Side-chain preferences of a minibinder against a rat MyTH4 domain

The target is the MyTH4 domain of rat pleckstrin homology domain-containing family H member 3. Its site is a mostly helical surface, edged by loops, where nonpolar side chains lie among acidic and basic ones.

Target sequence: HTSSALYAPLLPLPYEVSAPGPGYAPLREEAVRLFLALQALEGARRPGPLMQGVLQTCRDLPALQDELFLQLAKQTSGPAGPPGLPATQDPAALRYWQLLTCMSCTFRPGGAVRGHLLGHLERTEQALPDSELAEYARFIRKALGRTRGRELVPSLAEISALS

Starting binder sequence: SRPKRFLEERLIAIAEEMEDVDEEPDDNLEPLDDEDDEEYYDRLVRMFAYNYKNGGSKEEIEEIIDKIYEWMMS

A model of the two together, with the target as the first chain:
Amino acid sequence: HTSSALYAPLLPLPYEVSAPGPGYAPLREEAVRLFLALQALEGARRPGPLMQGVLQTCRDLPALQDELFLQLAKQTSGPAGPPGLPATQDPAALRYWQLLTCMSCTFRPGGAVRGHLLGHLERTEQALPDSELAEYARFIRKALGRTRGRELVPSLAEISALS
Amino acid sequence: SRPKRFLEERLIAIAEEMEDVDEEPDDNLEPLDDEDDEEYYDRLVRMFAYNYKNGGSKEEIEEIIDKIYEWMMS
């Protein structure tokens, strides 16, 4: 987890000078904008629409799917809130886990990113074995085991069920 | 739990997207001998969608959800 700005993508995305699709900036710029949107979740009044917008960006720009998986793995790793506040009680951490769940049910990560995510989920279950975060981790692992993604991003009703 | 509530809403959304849920499934909630994990999940989801769209009882629908969630947690 970091509260600092991300000035470059986590993955070696192409240095494309043209927009990859209508209404989007170049991929490296869009990756930085995704991280700003993730950090905005921590204080958002309406996190559901913000999560859905991030999911739709990854649908429109498939090259950003692995980048966002890694950004979420980063934001769900280690303490996010004040010292002594467990992740199971931190609203910011829970919003990141909610979006990671939605991503895992919608998109399939590439092999290296998938391996990293599975290691992260295993560590979470071992650290917090009887927590709701362990339930998220088990759910996400099963979702990542599927061979097919979903054509549509989760509805606001689905996202709201995680709130 | 929140993951379980998400599964419930996801199953409703999937059922509403399915076009052809007129064929009555069997009542077997257990994995079949030659059925892999993905086939088992897909069969349970189709069973959910049939009962959800064709007036299945609340108890039947909840039993299917519970079985899918049990699988997700295994």

All structures and binding outcomes here are computed predictions, not measurements. The binder has 74 residues, so higher residue numbers always belong to the target. Each step is compared with the baseline, the best design so far.

1. Changing Arg10 to Gln, Ala13 to Ser, Ile14 to Glu and Trp71 to Phe gives higher predicted affinity, and all four are carried forward. In helix 1, position 10 gives up a hydrogen bond to the backbone of target Cys105 but no longer holds a positive charge near Arg150. Ser13 gains a hydrogen bond to Glu158, Glu14 grazes Arg150, and Phe71 preserves packing against Lys142. Relieved repulsion may contribute, though no change is isolated.

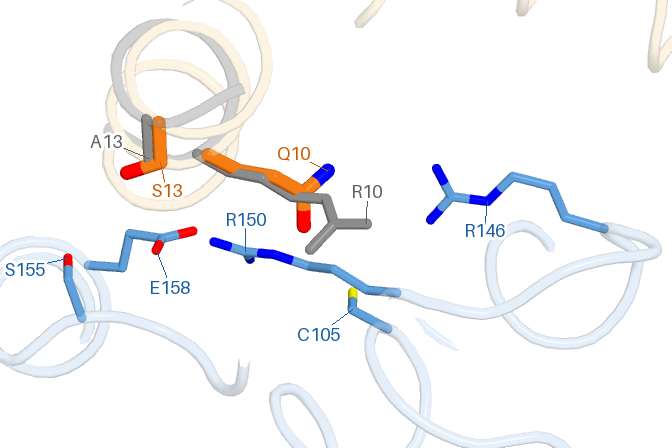
Arg10 to Gln and Ala13 to Ser, old side chains gray and new ones orange, with target Cys105, Arg150 and Glu158 in blue. Only one of the repeated predictions is pictured each time, with dashes for its possible hydrogen bonds; some don't hold up in repeat predictions, and the text doesn't count them.

2. With Arg2 to Phe, Arg5 to His, Phe6 to Ile and Gln10 to Trp, the design scores far below the baseline. No reliable bound arrangement emerges, so the new contacts are unknown. The changes remove much of helix 1's interface, including Arg2's salt bridge to target Glu132 and the Phe6 ring nestled among Thr101, Cys102, Cys105, Phe139, Glu158 and Leu162.

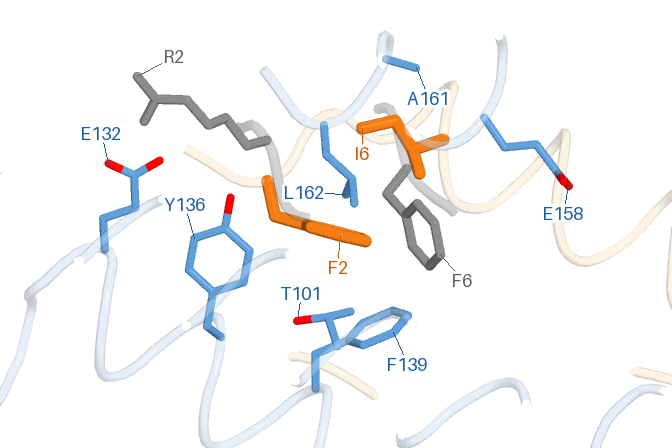
Arg2 to Phe and Phe6 to Ile, with target Glu132, Phe139 and Leu162.

3. Arg2 to Trp, Glu17 to Tyr, Met73 to Tyr and Ser74 to Trp make predicted affinity far lower. Trp2 reaches target Glu135, Tyr136 and Phe139, and Tyr17 hydrogen-bonds to Glu151. However, the Glu132 salt bridge disappears, as do Ser74's hydrogen bonds to Arg141 and Lys142. The added rings apparently cannot replace these polar contacts.

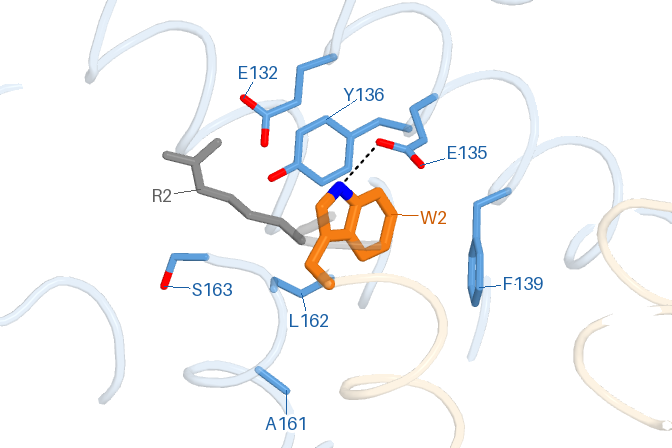
Arg2 to Trp, with target Glu132, Glu135, Tyr136 and Phe139.

4. Asp33 to Glu and Glu38 to Asp leave predicted affinity about the same, and the baseline stands. Loop position 33 has no lasting target contact in either form. In helix 2, the shorter Asp38 loses packing against target Thr147 but keeps the hydrogen bonds, which may be what matters there.

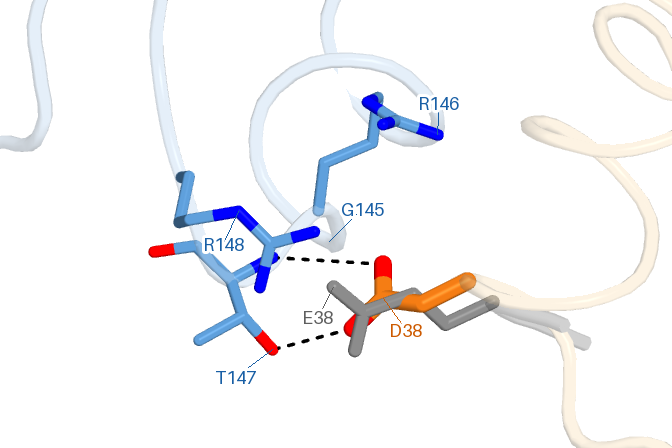
Glu38 to Asp, with target Arg146 and Thr147.

5. A variant with Ser13 to Asn, Phe71 to Trp, Met72 to Gln and Met73 to Gln is predicted to bind more weakly. Asn13 loses the hydrogen bond to target Glu158. In helix 3, Gln72 still meets Phe139 but leaves Lys142 and Ala143, while Gln73 trades Phe139 packing for hydrogen bonds to Arg138 and the Glu135 backbone. Thinner nonpolar packing is one possible cause.

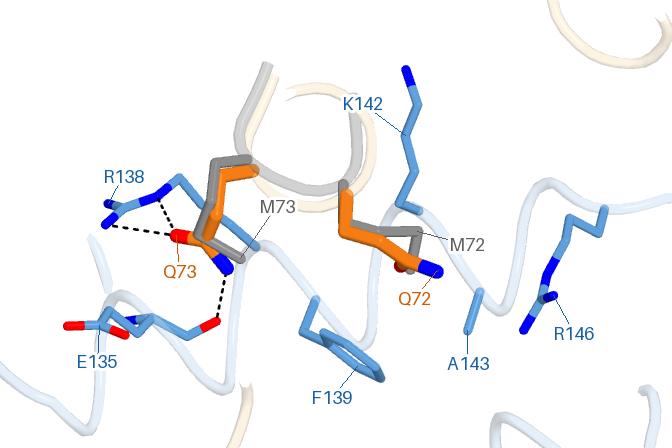
Met72 to Gln and Met73 to Gln, with target Arg138, Phe139 and Lys142.

6. Glu38 to Asp with Glu60 to Lys scores about level with the baseline and is not kept. Asp38 again holds the hydrogen bonds to target Thr147. Position 60 in helix 3 makes no steady contact, which probably explains why its charge can be reversed.

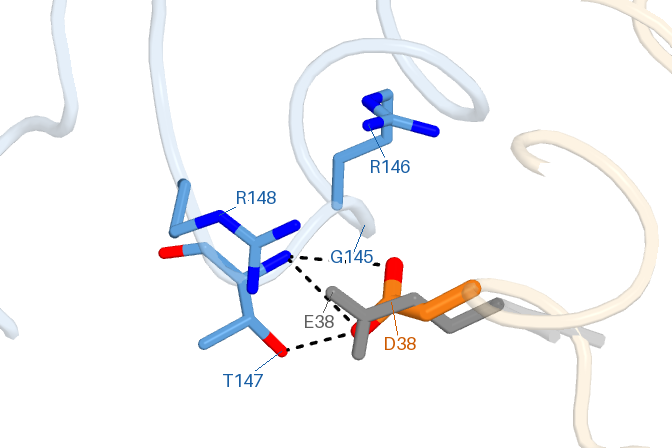
Glu38 to Asp, with the target segment from Gly145 to Arg148.

7. After Glu9 to Phe and Tyr69 to Ala, predicted affinity is far lower. Phe9 keeps contact with target Ala157 and Glu158 and adds Ala161, although nearby Ser13 loses its hold on Glu158. Ala69 offers neither tyrosine's hydrogen bond to Glu135 nor its packing against Phe139. That loss is a plausible cause, but the two changes cannot be separated.

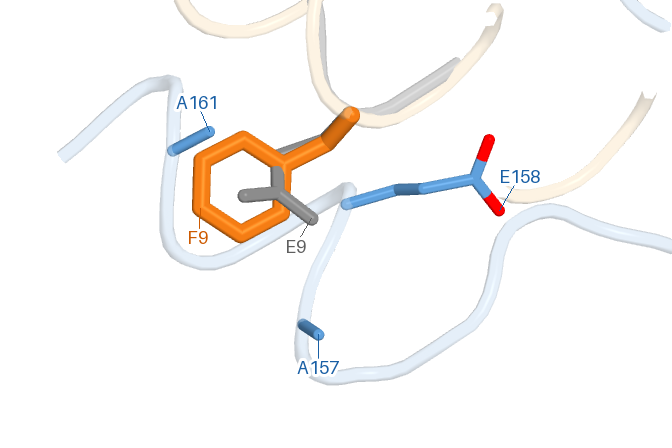
Glu9 to Phe, with target Ala157, Glu158 and Ala161.

8. Changing Glu17 to Tyr and Phe71 to Tyr makes little difference to predicted affinity, and neither is retained. Tyr17 rests against target Leu152, which glutamate only brushes, and Tyr71 lies against Lys142 as phenylalanine does. Hydrogen bonds lost at Ser13 and Ser74 may offset the extra packing.

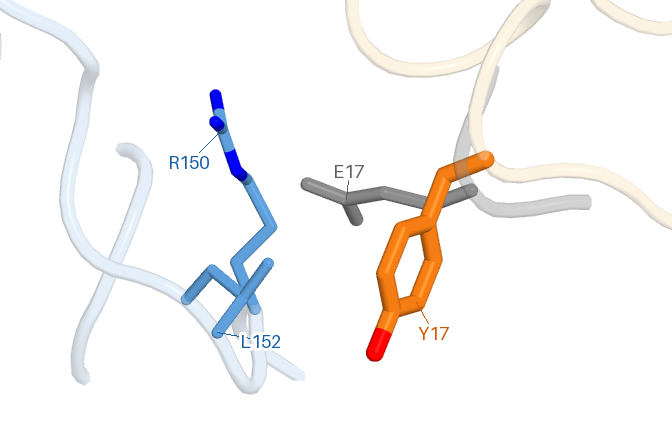
Glu17 to Tyr, with target Arg150 and Leu152.

9. The combination of Arg2 to Trp, Arg5 to Phe, Glu9 to Leu and Tyr69 to Asn is predicted to bind far more weakly. Leu9 keeps glutamate's packing partners, but Trp2 again forfeits the salt bridge to target Glu132. Phe5 cannot reproduce arginine's hydrogen bonds to the backbone of Ala161 and Ser163, and Asn69 loses Glu135 and Phe139. Any of these losses could contribute.

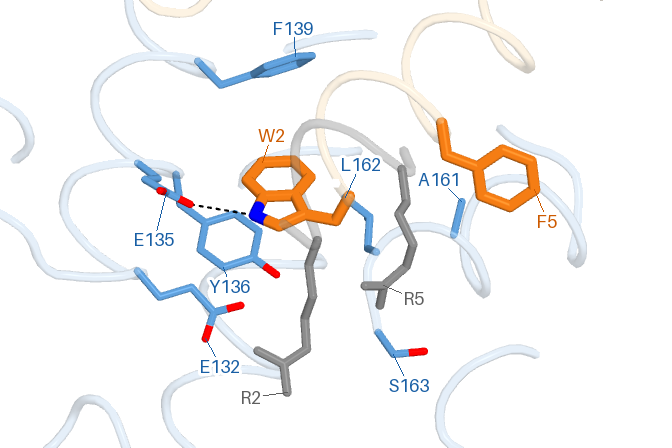
Arg2 to Trp and Arg5 to Phe, with target Glu132, Ala161 and Ser163.

10. With Glu38 to Asp and Met73 to Gln, the design scores slightly above the baseline and replaces it. Asp38 adds a salt bridge to target Arg146, while Gln73 exchanges Phe139 packing for hydrogen bonds to Arg138 and the Glu135 backbone. An amide plausibly suits this charged edge, although neither change is tested alone. Unlike in step 5, Met72 remains beside it.

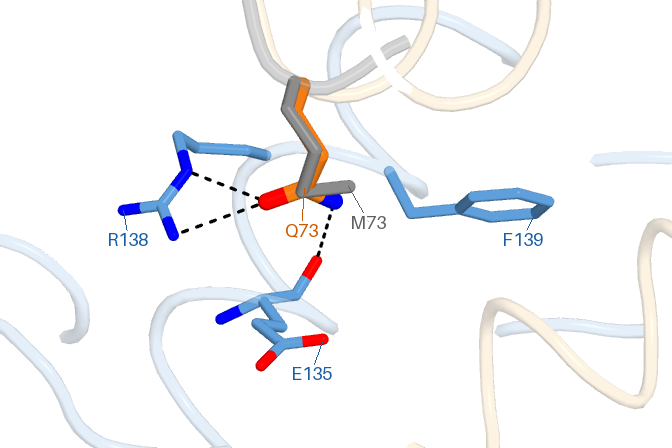
Met73 to Gln, with target Glu135, Arg138 and Phe139.

11. Tyr69 to Trp and Met72 to Gln give slightly lower predicted affinity. Trp69 still covers target Phe139 but lacks the hydrogen bond to Glu135. Gln72 gains a hydrogen bond to Arg146 while leaving Lys142 and Ala143. The mild penalty, compared with steps 7 and 9, is consistent with a ring at position 69 being useful.

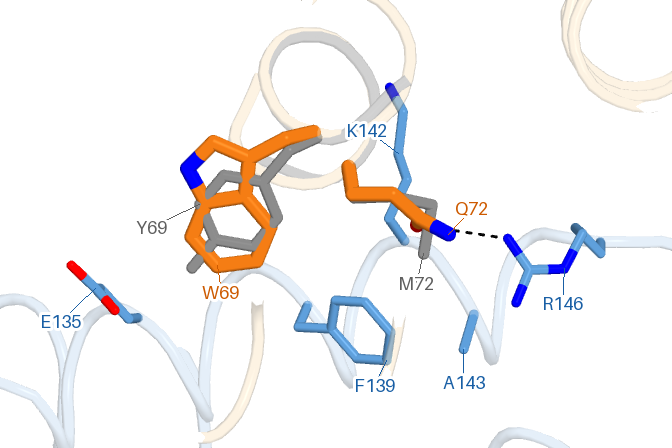
Tyr69 to Trp and Met72 to Gln, with target Glu135, Phe139 and Arg146.

12. Together, Gln10 to Met, Pro31 to Lys, Asp38 to Glu and Phe71 to Trp score about even with the baseline, which stays. Met10 settles against target Cys105, while Lys31, in a loop, finds no steady partner. Glu38 keeps aspartate's contacts, and Trp71 adds a hydrogen bond from its backbone to Lys142. Contacts lost at Arg2 and Pro3 may cancel these gains.

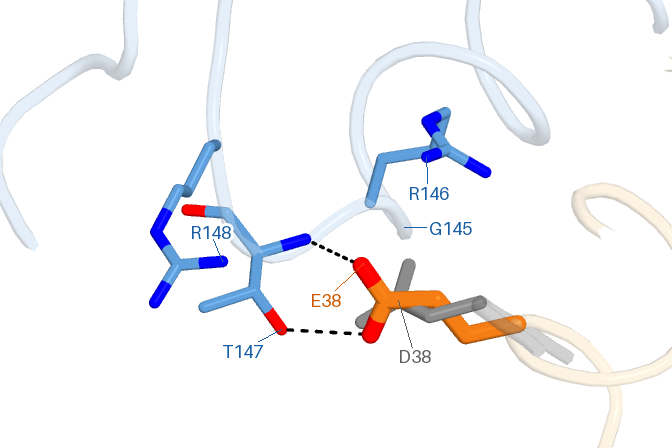
Asp38 to Glu, with target Arg146 and Thr147.

13. With Pro3 to Leu and Glu9 to Gln, the binder is predicted to bind slightly more tightly and becomes the baseline. Leu3 keeps proline's packing against target Glu135, Tyr136 and Phe139 but leaves Glu132. Gln9 loses Ala157 and stays against Glu158. A larger nonpolar side chain by the rings, or one less negative charge by Glu158, could explain the gain.

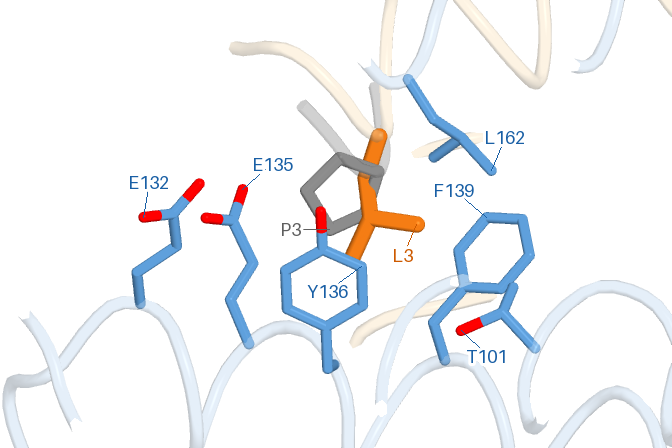
Pro3 to Leu, with target Glu135, Tyr136 and Phe139.

14. Changing Met72 to Phe and Gln73 to Phe yields lower predicted affinity. Phe72 meets the same target residues as methionine. Phe73 gains Phe139 but sacrifices the hydrogen bonds to Glu135 and Arg138, and the binder's Leu7 loses Phe139. Crowding by rigid rings may contribute, as may the lost polar contacts.

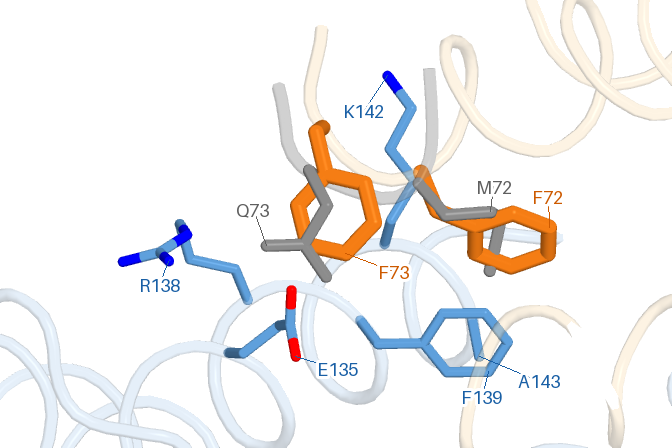
Met72 to Phe and Gln73 to Phe, with target Glu135, Arg138 and Phe139.

15. Arg2 to Tyr with Ser74 to Tyr scores slightly below the baseline. Tyr2 stays against target Leu162 but cannot form the Glu132 salt bridge. Tyr74 merely grazes Lys142, losing the hydrogen bonds to it and Arg141, and Asp38 lets go of Arg146. These polar losses probably account for the small decline.

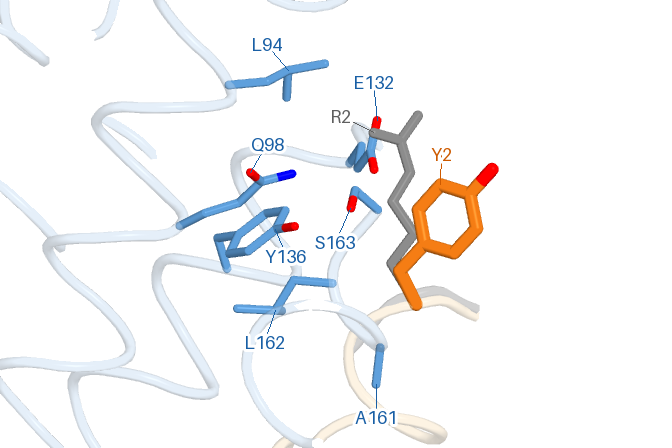
Arg2 to Tyr, with target Glu132 and Leu162.

The best design is that of step 13, which is predicted to bind far more tightly than the start. It carries Pro3 to Leu, Glu9 to Gln, Arg10 to Gln, Ala13 to Ser, Ile14 to Glu, Glu38 to Asp, Trp71 to Phe and Met73 to Gln.

Final binder sequence: SRLKRFLEQQLISEAEEMEDVDEEPDDNLEPLDDEDDDEYYDRLVRMFAYNYKNGGSKEEIEEIIDKIYEFMQS

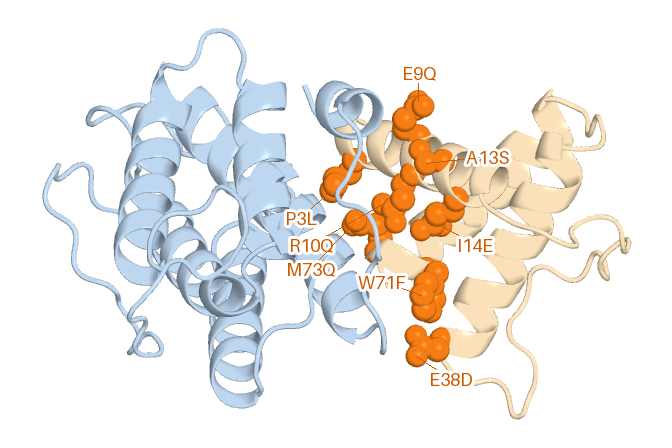
The final complex, with the target pale blue, the binder pale orange and side chains that differ from the start as orange spheres.

Because every step combines changes, preferences at single positions remain inferences. The predictions favor a nonpolar center around target Phe139, supplied by binder Leu3, Phe6, Leu7, Tyr69 and Met72, with the tyrosine also hydrogen-bonding to Glu135. Around it they favor complementary polar groups: Arg2 for target Glu132, Arg5 for the Ala161 backbone, Gln73 for Arg138, Ser74 for Lys142, and acids at positions 38 and 42 for the loop bearing Arg146 and Thr147. Neutral glutamines suit positions 9 and 10, position 38 accepts either acid, and position 71 accepts Phe, Tyr or Trp. The predictions disfavor a positive charge beside target Arg150, loss of the ring at position 69, glutamine at 72, and aromatic replacements for the polar side chains at 2, 5, 73 and 74.